How does an antibody grip a surface where positive charges crowd around exposed hydrophobic side chains? That is the problem posed by this site on the bacterial UPF0102 protein AUK12_02050. Structures and outcomes here are computed rather than measured, with each verdict on binding drawn from scoring a predicted interface.

Here is the target: MDSTGSFGEKEAEKYLTKIGYSILYRNFRSRFGEIDIIAKNGGQVVFVEVKTRTQEMFGTPLEAITPQKIRKIIKTAQYYILRNNISDYRFDAIEVQLGAREILINHIKNITF

And here is the starting antibody Fv: VH: EVQLVESGGGLVQPGGSLRLSCAASGFTFSSYKMHWVRQAPGKGLEWVAYINPSDGYTYYADSVKGRFTISADTSKNTAYLQMNSLRAEDTAVYYCARGGRDDDGLTGGLEYWGQGTLVTVSS VL: DIQMTQSPSSLSASVGDRVTITCRASQSVLEELAWYQQKPGKAPKLLIYSADSLLSGVPSRFSGSRSGTDFTLTISSLQPEDFATYYCQQDFDQELTFGQGTKVEIK

Folding the sequences together gives this model.
């Protein structure tokens, strides 16, 4: 059975596909770290961090991405950008909230670091 | 106080197999990538492979891909290099090395090295 | 993979000389370059990481710099213990690669 994080990433992928994004990679790795989803929206490459929340976490403040995680995401994105000659890109976050009866998606576009 | 000690080198015939070990101490083993680097006699350094012990992720140089397998046992603080289908050109001193402390993507370089173990592939 | 080309392959110098070794990457590696010193029969020693960051305990006469894909190791005043072979290494790519080495010899 998939972990909560792996399940959340699959749900985020379904959501992105449903709204018209193309999925380029899941769990893209570099020597610096990894990016959960790399997608394309039109001509723009979108680097996506997925956070999964369980029912027990509802009503708590959302966790910020740590400085260490941010640096890993940025370095991994730079690796992808340079190898693929990408000129138009952004960073998004997707929060997947796992409730008893429903799954809620919160898509935060264009995160600034 | 970081120590890396290689063992398992020796003489082996072409086509043979050998397993190298790298016993680590003085640091949190699962927090660092472990590397193998080799040096043929009188030649330069050649990177071979790394493993991330925390999740088992591996990457190999093209020259050894499909023949060598890097692994780690976090309970023993030991990395391994299983070398199969050995060739004369695999003759080298094999070093294990630990990257910098920085699992957060900031620090590079192979800061700590073992003393090396010699592998000779000859009939 | 990313090729690292060192120059010169060897050089002769006297104690007190300023020594410069260069390393060129075949494509961008950003600042992800390290320099190593190796003496005969010994494992390499890391000197510099991230192009210009001096490892703690390494003498300040060693320095590194970057201009695009060109990287330089400088020894400002060569000492007797600095006669060795020096290697650069990119650690940007998943497949790490070393330069071919530069032997620094006594004149």
């Amino acid at each position: 059975m998939d972990s909560t994080g792996s399940f959340g990433e699959k749900e985020a992928e379904k959501y992105l596909t449903k709204i018209g994004y193309s999925i380029l990679y899941r769990n893209f790795r570099s020597r610096f770290g990894e990016i959960d989803i790399i997608a394309k929206n039109g001509g723009q490459v979108v680097f996506v961090e997925v956070k999964t929340r369980t029912q027990e976490m509802f009503g708590t403040p959302l966790e910020a991405i740590t400085p260490q995680k941010i640096r890993k995401i940025i370095k991994t994105a730079q690796y992808y950008i340079l190898r693929n000659n990408i000129s138009d890109y952004r960073f998004d976050a997707i929060e997947v909230q796992l409730g008893a009866r429903e799954i809620l998606i919160n898509h935060i576009k264009n995160i600034t670091f | 106080e970081v120590q890396l000690v290689e063992s398992g080198g020796g003489l082996v015939q072409p086509g043979g197999s050998l397993r190298l070990s790298c016993a680590a101490s003085g640091f949190t083993f699962s927090s660092y990538k472990m590397h193998w680097v080799r040096q043929a006699p009188g030649k330069g350094l050649e990177w071979v492979a790394y493993i991330n012990p925390s999740d088992g992720y591996t990457y190999y140089a093209d020259s050894v891909k499909g023949r060598f397998t890097i692994s780690a046992d976090t309970s023993k603080n030991t990395a391994y290099l299983q070398m199969n289908s050995l060739r004369a050109e695999d003759t080298a001193v094999y070093y294990c090395a630990r990257g910098g402390r920085d699992d957060d993507g900031l620090t590079g370089g192979l800061e700590y090295w073992g003393q090396g173990t010699l592998v000779t592939v000859s009939s | 993979d990313i090729q690292m080309t060192q120059s010169p392959s060897s050089l002769s110098a006297s104690v007190g000389d300023r020594v410069t070794i260069t390393c060129r990457a075949s494509q961008s590696v950003l600042e992800e370059l390290a320099w190593y010193q190796q003496k005969p029969g010994k494992a390499p020693k890391l000197l510099i990481y991230s192009a210009d960051s001096l490892l703690s305990g390494v003498p300040s006469r060693f320095s590194g710099s970057r201009s695009g894909t060109d990287f330089t190791l400088t020894i400002s005043s060569l000492q007797p213990e600095d006669f060795a072979t020096y290697y650069c290494q990119q650690d940007f790519d998943q497949e790490l690669t070393f330069g071919q080495g530069t032997k620094v010899e006594i004149k």

Numbering runs sequentially along each chain, without an antibody scheme. The target presents Arg29, Ser30, Arg31 and Phe32 on a strand and loop, while its helical surface supplies Arg71, Lys75, Gln78, Tyr79, Leu82 and Arg83. Each trial mutates the best design so far, which we call the reference.

Trial 1 pairs heavy-chain L106P with light-chain E32L, and predicted binding is far weaker. In the reference, heavy-chain Leu106 rests against target Arg71, while light-chain Glu32 forms salt bridges with target Arg31 and Lys75. The variant cannot be placed reliably. Proline may constrain the loop, and leucine cannot pair with a charge, but we cannot separate these effects.

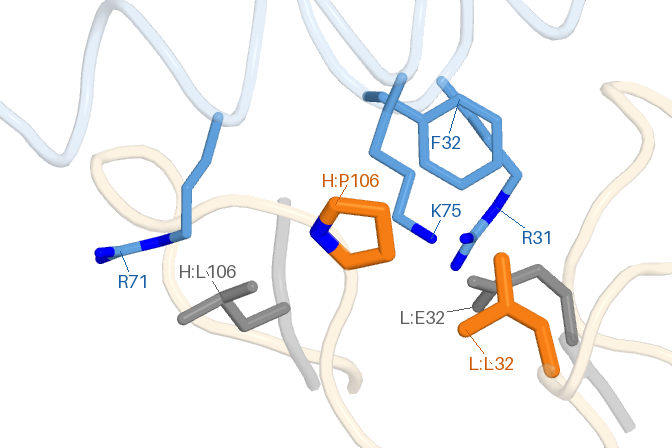
Light-chain E32L and heavy-chain L106P, with old side chains gray, new ones orange, and target Arg31, Phe32, Arg71 and Lys75 blue. Here and below, any dashes link polar atoms that lie close in one sampled model; the discussion ignores those that don't recur across predictions.

Trial 2, heavy-chain Y57S/G105A, is predicted to bind worse. The alanine settles against target Phe32, Arg71, Lys72 and Lys75, but the serine gives up the tyrosine's packing against target Arg29. Target Arg31 also trades partners, gaining heavy-chain Tyr50 and Tyr59 while losing bonds to heavy-chain Lys33 and light-chain Glu32. The losses apparently outweigh the gains.

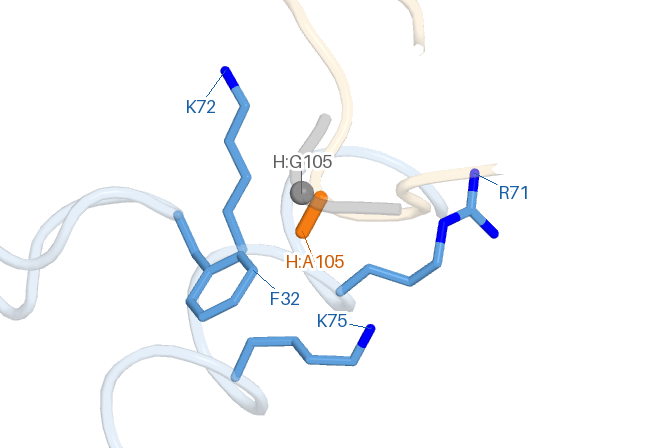
Heavy-chain G105A beside target Phe32, Arg71, Lys72 and Lys75.

Trial 3 combines heavy-chain G105E with light-chain L30Y, and the modelled interaction is essentially unchanged. The tyrosine covers target Gln78 and Leu82, as leucine does. The glutamate hydrogen-bonds through its backbone to target Arg31, but light-chain Asp93 loses its salt bridge to target Arg83, perhaps cancelling the benefit. We keep the reference.

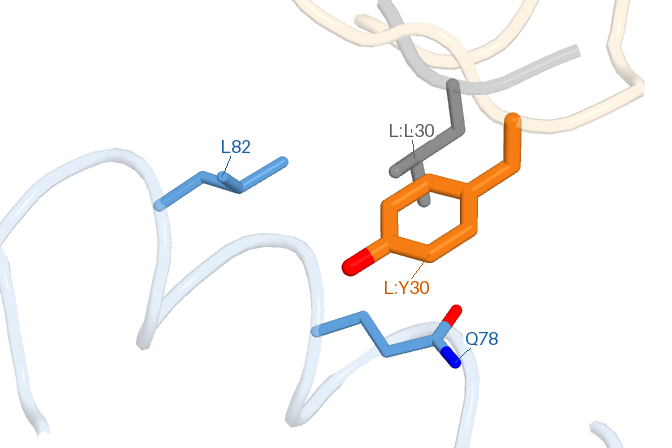
Light-chain L30Y with target Gln78 and Leu82.

In trial 4, heavy-chain D104L/G108Y and light-chain F92I/D93K give a design expected to be a much weaker binder. No dependable complex emerges. Both heavy-chain positions only graze the target in the reference. Light-chain Phe92, however, lies against target Phe32, Tyr79 and Leu82, and its neighbour Asp93 pairs with target Arg83. Putting lysine opposite that arginine is one plausible cause.

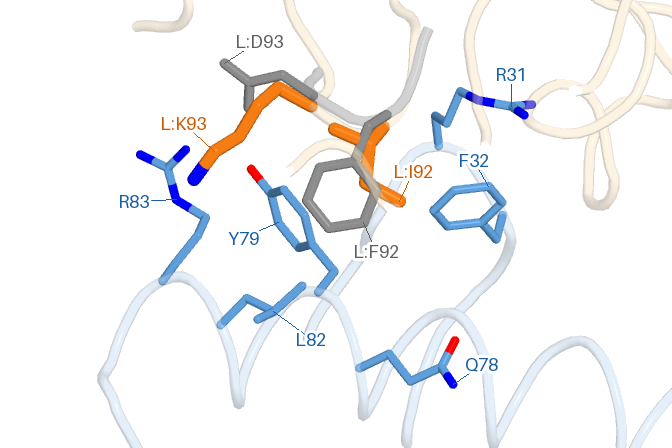
Light-chain F92I/D93K laid onto the reference pose, near target Phe32, Tyr79, Leu82 and Arg83.

Trial 5 makes heavy-chain D103M/D104Q/G105K and light-chain F92W, and is far inferior by the score. Its placement is uncertain, so we reason from the reference, where this heavy-chain loop lies near target Lys72 and Lys75. Removing two acids and adding a lysine may bring repulsion, and tryptophan may crowd the phenylalanine's site.

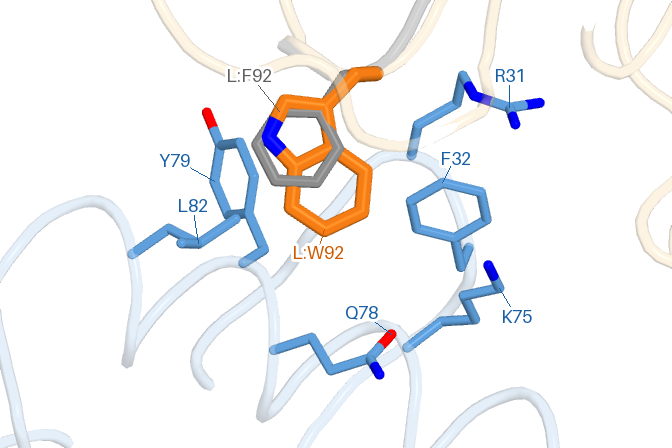
Light-chain F92W among target Arg31, Phe32, Tyr79 and Leu82.

With trial 6, heavy-chain G105N/L106M, predicted binding stays about level. The asparagine's backbone hydrogen-bonds to target Arg31, and methionine extends leucine's contact with target Arg71 to Phe32, Lys72 and Lys75. Touching more of the target does not necessarily improve a design, and neither mutation is kept.

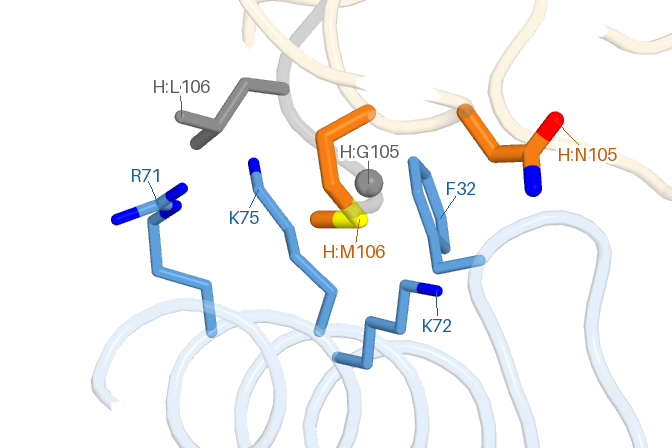
Heavy-chain G105N/L106M with target Phe32, Arg71, Lys72 and Lys75.

Trial 7 joins heavy-chain G105F to light-chain L30D, and the modelled interaction gets much weaker, with no trustworthy arrangement to inspect. Aspartate puts a charge where leucine meets target Gln78 and Leu82, probably a poor match for the latter. Phenylalanine may also need more room than the glycine's position offers.

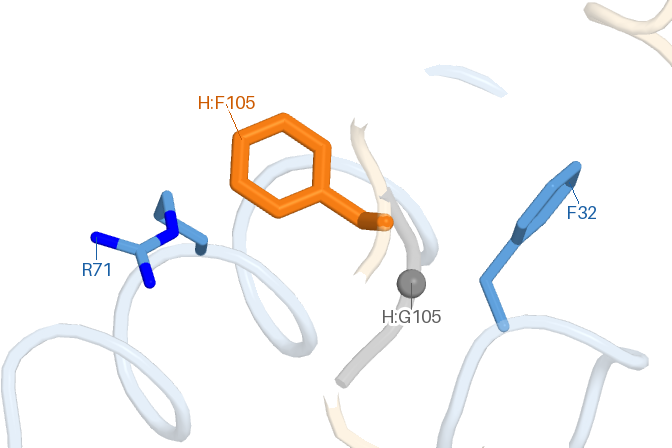
Heavy-chain G105F near target Phe32 and Arg71.

Trial 8, heavy-chain D55W/D104V, is predicted to bind far worse. Heavy-chain Asp55 forms a salt bridge with target Arg29 in the reference, and tryptophan cannot replace it. The new contacts are unresolved, but losing two negative charges against such a basic surface is a reasonable suspect.

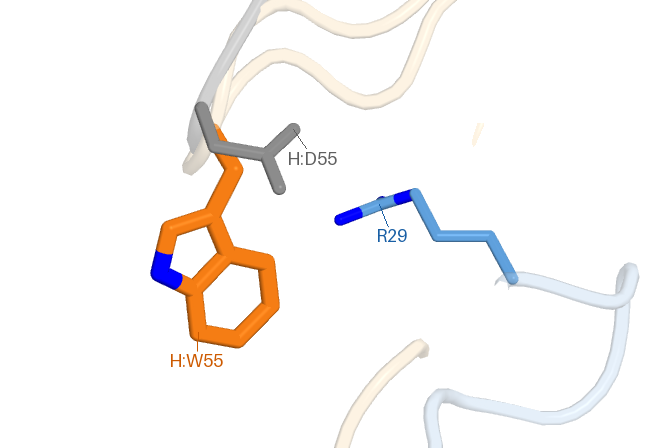
Heavy-chain D55W laid onto the reference pose, beside target Arg29.

Trial 9 pairs heavy-chain D104E with light-chain F92S, and predicted binding is stronger. The glutamate keeps the negative charge and just brushes target Arg71. The serine surrenders most of the phenylalanine's contact with target Phe32, Tyr79 and Leu82, so the local contacts do not explain the gain. Elsewhere, heavy-chain Tyr50 engages target Arg31 and heavy-chain Tyr57 meets target Ser30, while some helix packing disappears, suggesting a shift toward the strand and loop. This becomes the reference.

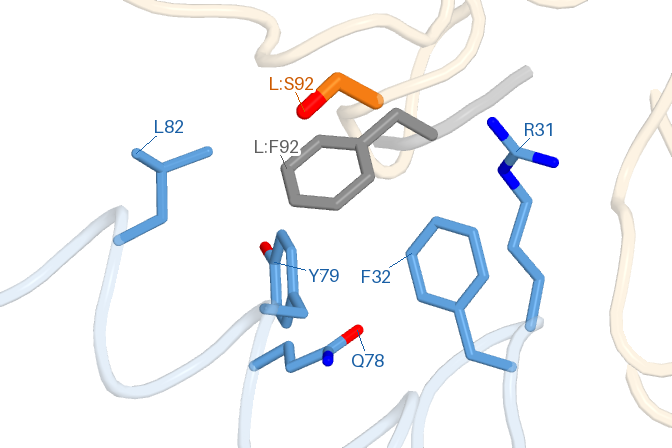
Light-chain F92S with target Arg31, Phe32, Tyr79 and Leu82.

In trial 10, heavy-chain E104D/L106V and light-chain E32Y/Q94H make the modelled interaction far weaker. In the reference, light-chain Glu32 pairs with target Lys75, while light-chain Gln94 touches target Ser30 and Tyr79 and hydrogen-bonds with Arg31. Disturbing both may be costly in this setting, though without a reliable structure we cannot assign blame.

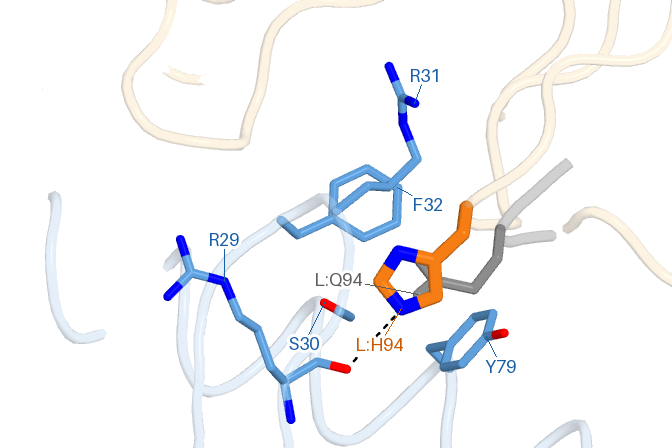
Light-chain Q94H beside target Arg29, Ser30, Arg31, Phe32 and Tyr79.

Trial 11, light-chain Q94H/E95Y, is expected to be a far weaker binder. Again, the model finds no convincing placement. Light-chain Glu95 has no lasting target contact in the reference, so the cost could lie in its lost charge, the added bulk, or disruption of the glutamine's bonds to target Arg31.

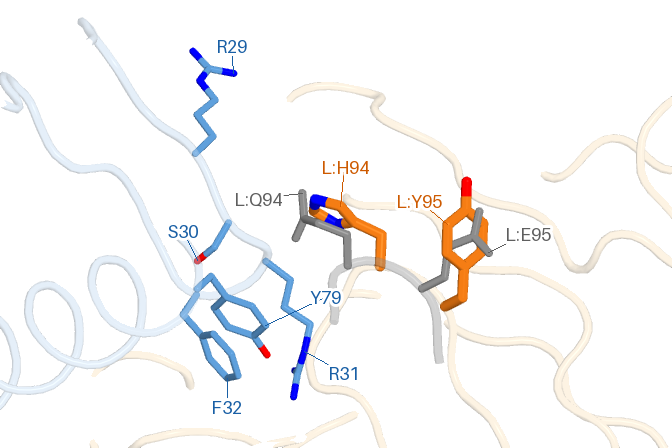
Light-chain Q94H/E95Y with target Arg29, Ser30, Arg31, Phe32 and Tyr79.

Trial 12 combines heavy-chain K33Q with light-chain E32Y/S92F/Q94H, and is predicted to bind better. The glutamine hydrogen-bonds to target Arg31 and removes a positive charge beside it. On the light chain, Tyr32 trades a salt bridge for packing against target Phe32 and Lys75, and the restored Phe92 covers target Phe32, Tyr79 and Leu82. Light-chain His94 bonds to the backbone of target Arg29 and lies against Ser30 and Tyr79.

Notice that E32Y and Q94H both appear in trial 10. Their value seems to depend on their company, perhaps the returning phenylalanine or the new glutamine, but nothing isolates either. All four mutations enter the reference.

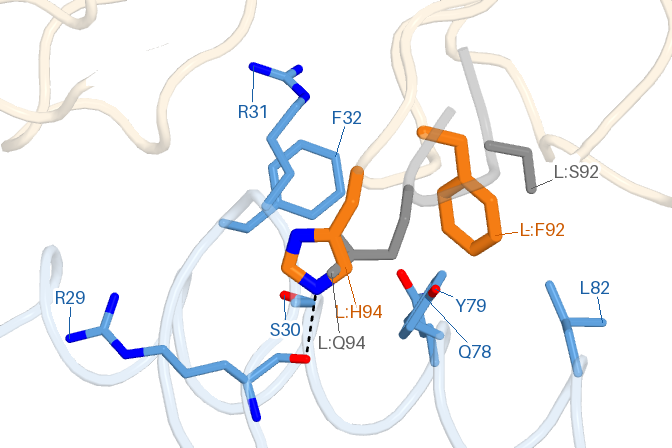
Light-chain S92F/Q94H among target Arg29, Ser30, Phe32, Tyr79 and Leu82.

Trial 13, heavy-chain G100H/R101Y, is superior by the score. Neither position holds a steady target contact before or after, so the effect is presumably indirect. Heavy-chain Asp102 switches its salt bridge from target Lys72 to Arg71, and heavy-chain Gln33 engages target Arg31 more fully, although some of the loop's backbone hydrogen bonds are lost. Reshaping the loop and removing a positive charge may both contribute. We carry both mutations forward.

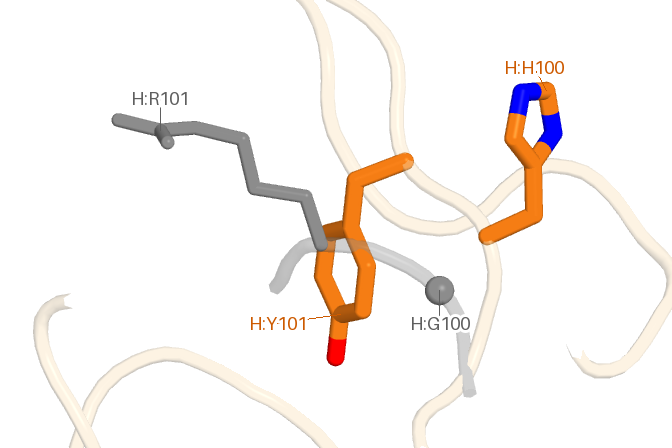
Heavy-chain G100H/R101Y, with no target residue near enough to draw.

Trial 14 makes heavy-chain Y57H/G105S/L106N and light-chain S28D, and predicted binding is weaker. The histidine and aspartate preserve contacts with target Arg29 and Leu82, respectively. Heavy-chain positions 105 and 106, however, let go, losing backbone hydrogen bonds to target Arg71 and Lys75 and the leucine's packing against target Arg31 and Phe32. That release is the likeliest explanation, and the reference stands.

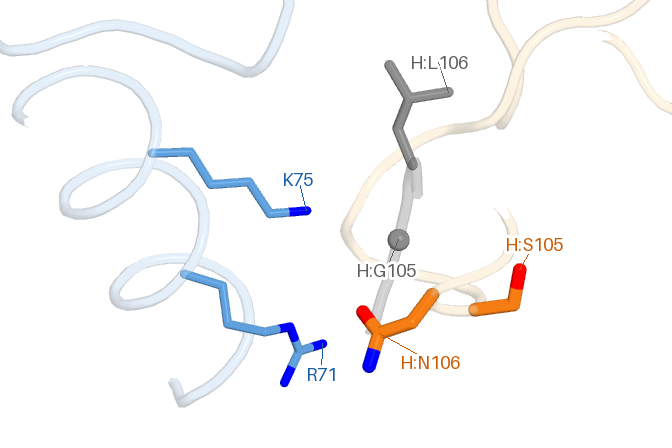
Heavy-chain G105S/L106N near target Arg71 and Lys75, with the old binder laid onto the new pose.

The best design is therefore the one from trial 13, predicted to bind far better than the start. It carries heavy-chain K33Q/G100H/R101Y/D104E and light-chain E32Y/Q94H.

Here is its sequence: VH: EVQLVESGGGLVQPGGSLRLSCAASGFTFSSYQMHWVRQAPGKGLEWVAYINPSDGYTYYADSVKGRFTISADTSKNTAYLQMNSLRAEDTAVYYCARGHYDDEGLTGGLEYWGQGTLVTVSS VL: DIQMTQSPSSLSASVGDRVTITCRASQSVLEYLAWYQQKPGKAPKLLIYSADSLLSGVPSRFSGSRSGTDFTLTISSLQPEDFATYYCQQDFDHELTFGQGTKVEIK

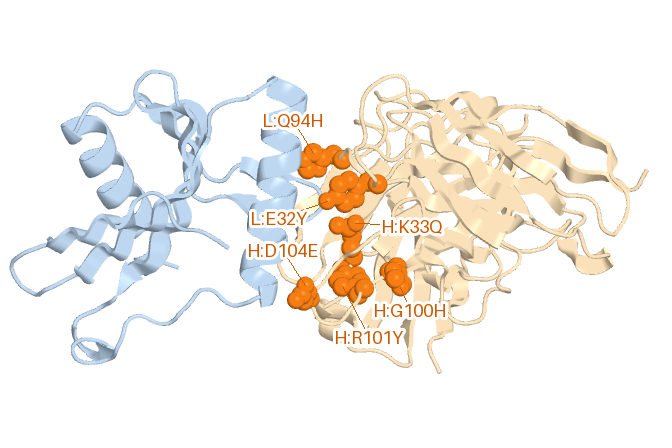
The whole final complex, with the target pale blue, the binder pale orange, and side chains that differ from the start as orange spheres.

So what does this target want? The predictions favor acids facing its arginines: heavy-chain Asp55 at target Arg29, heavy-chain Asp102 and Glu104 at target Arg71, and light-chain Asp91 and Asp93 at target Arg31 and Arg83, respectively. Around target Arg31, they also favor a neutral hydrogen-bonding partner, heavy-chain Gln33, with packing from heavy-chain Tyr50 and Leu106. Light-chain Leu30, Tyr32, Phe92 and His94 supply hydrophobic or aromatic cover for target Phe32, Tyr79 and Leu82.

The predictions disfavor combinations that strip acids from the heavy-chain loops, add lysine near the basic surface, or put proline or asparagine at heavy-chain position 106. Because every trial changes several residues, these preferences apply to combinations, and a mutation that fares poorly in one may still belong in another.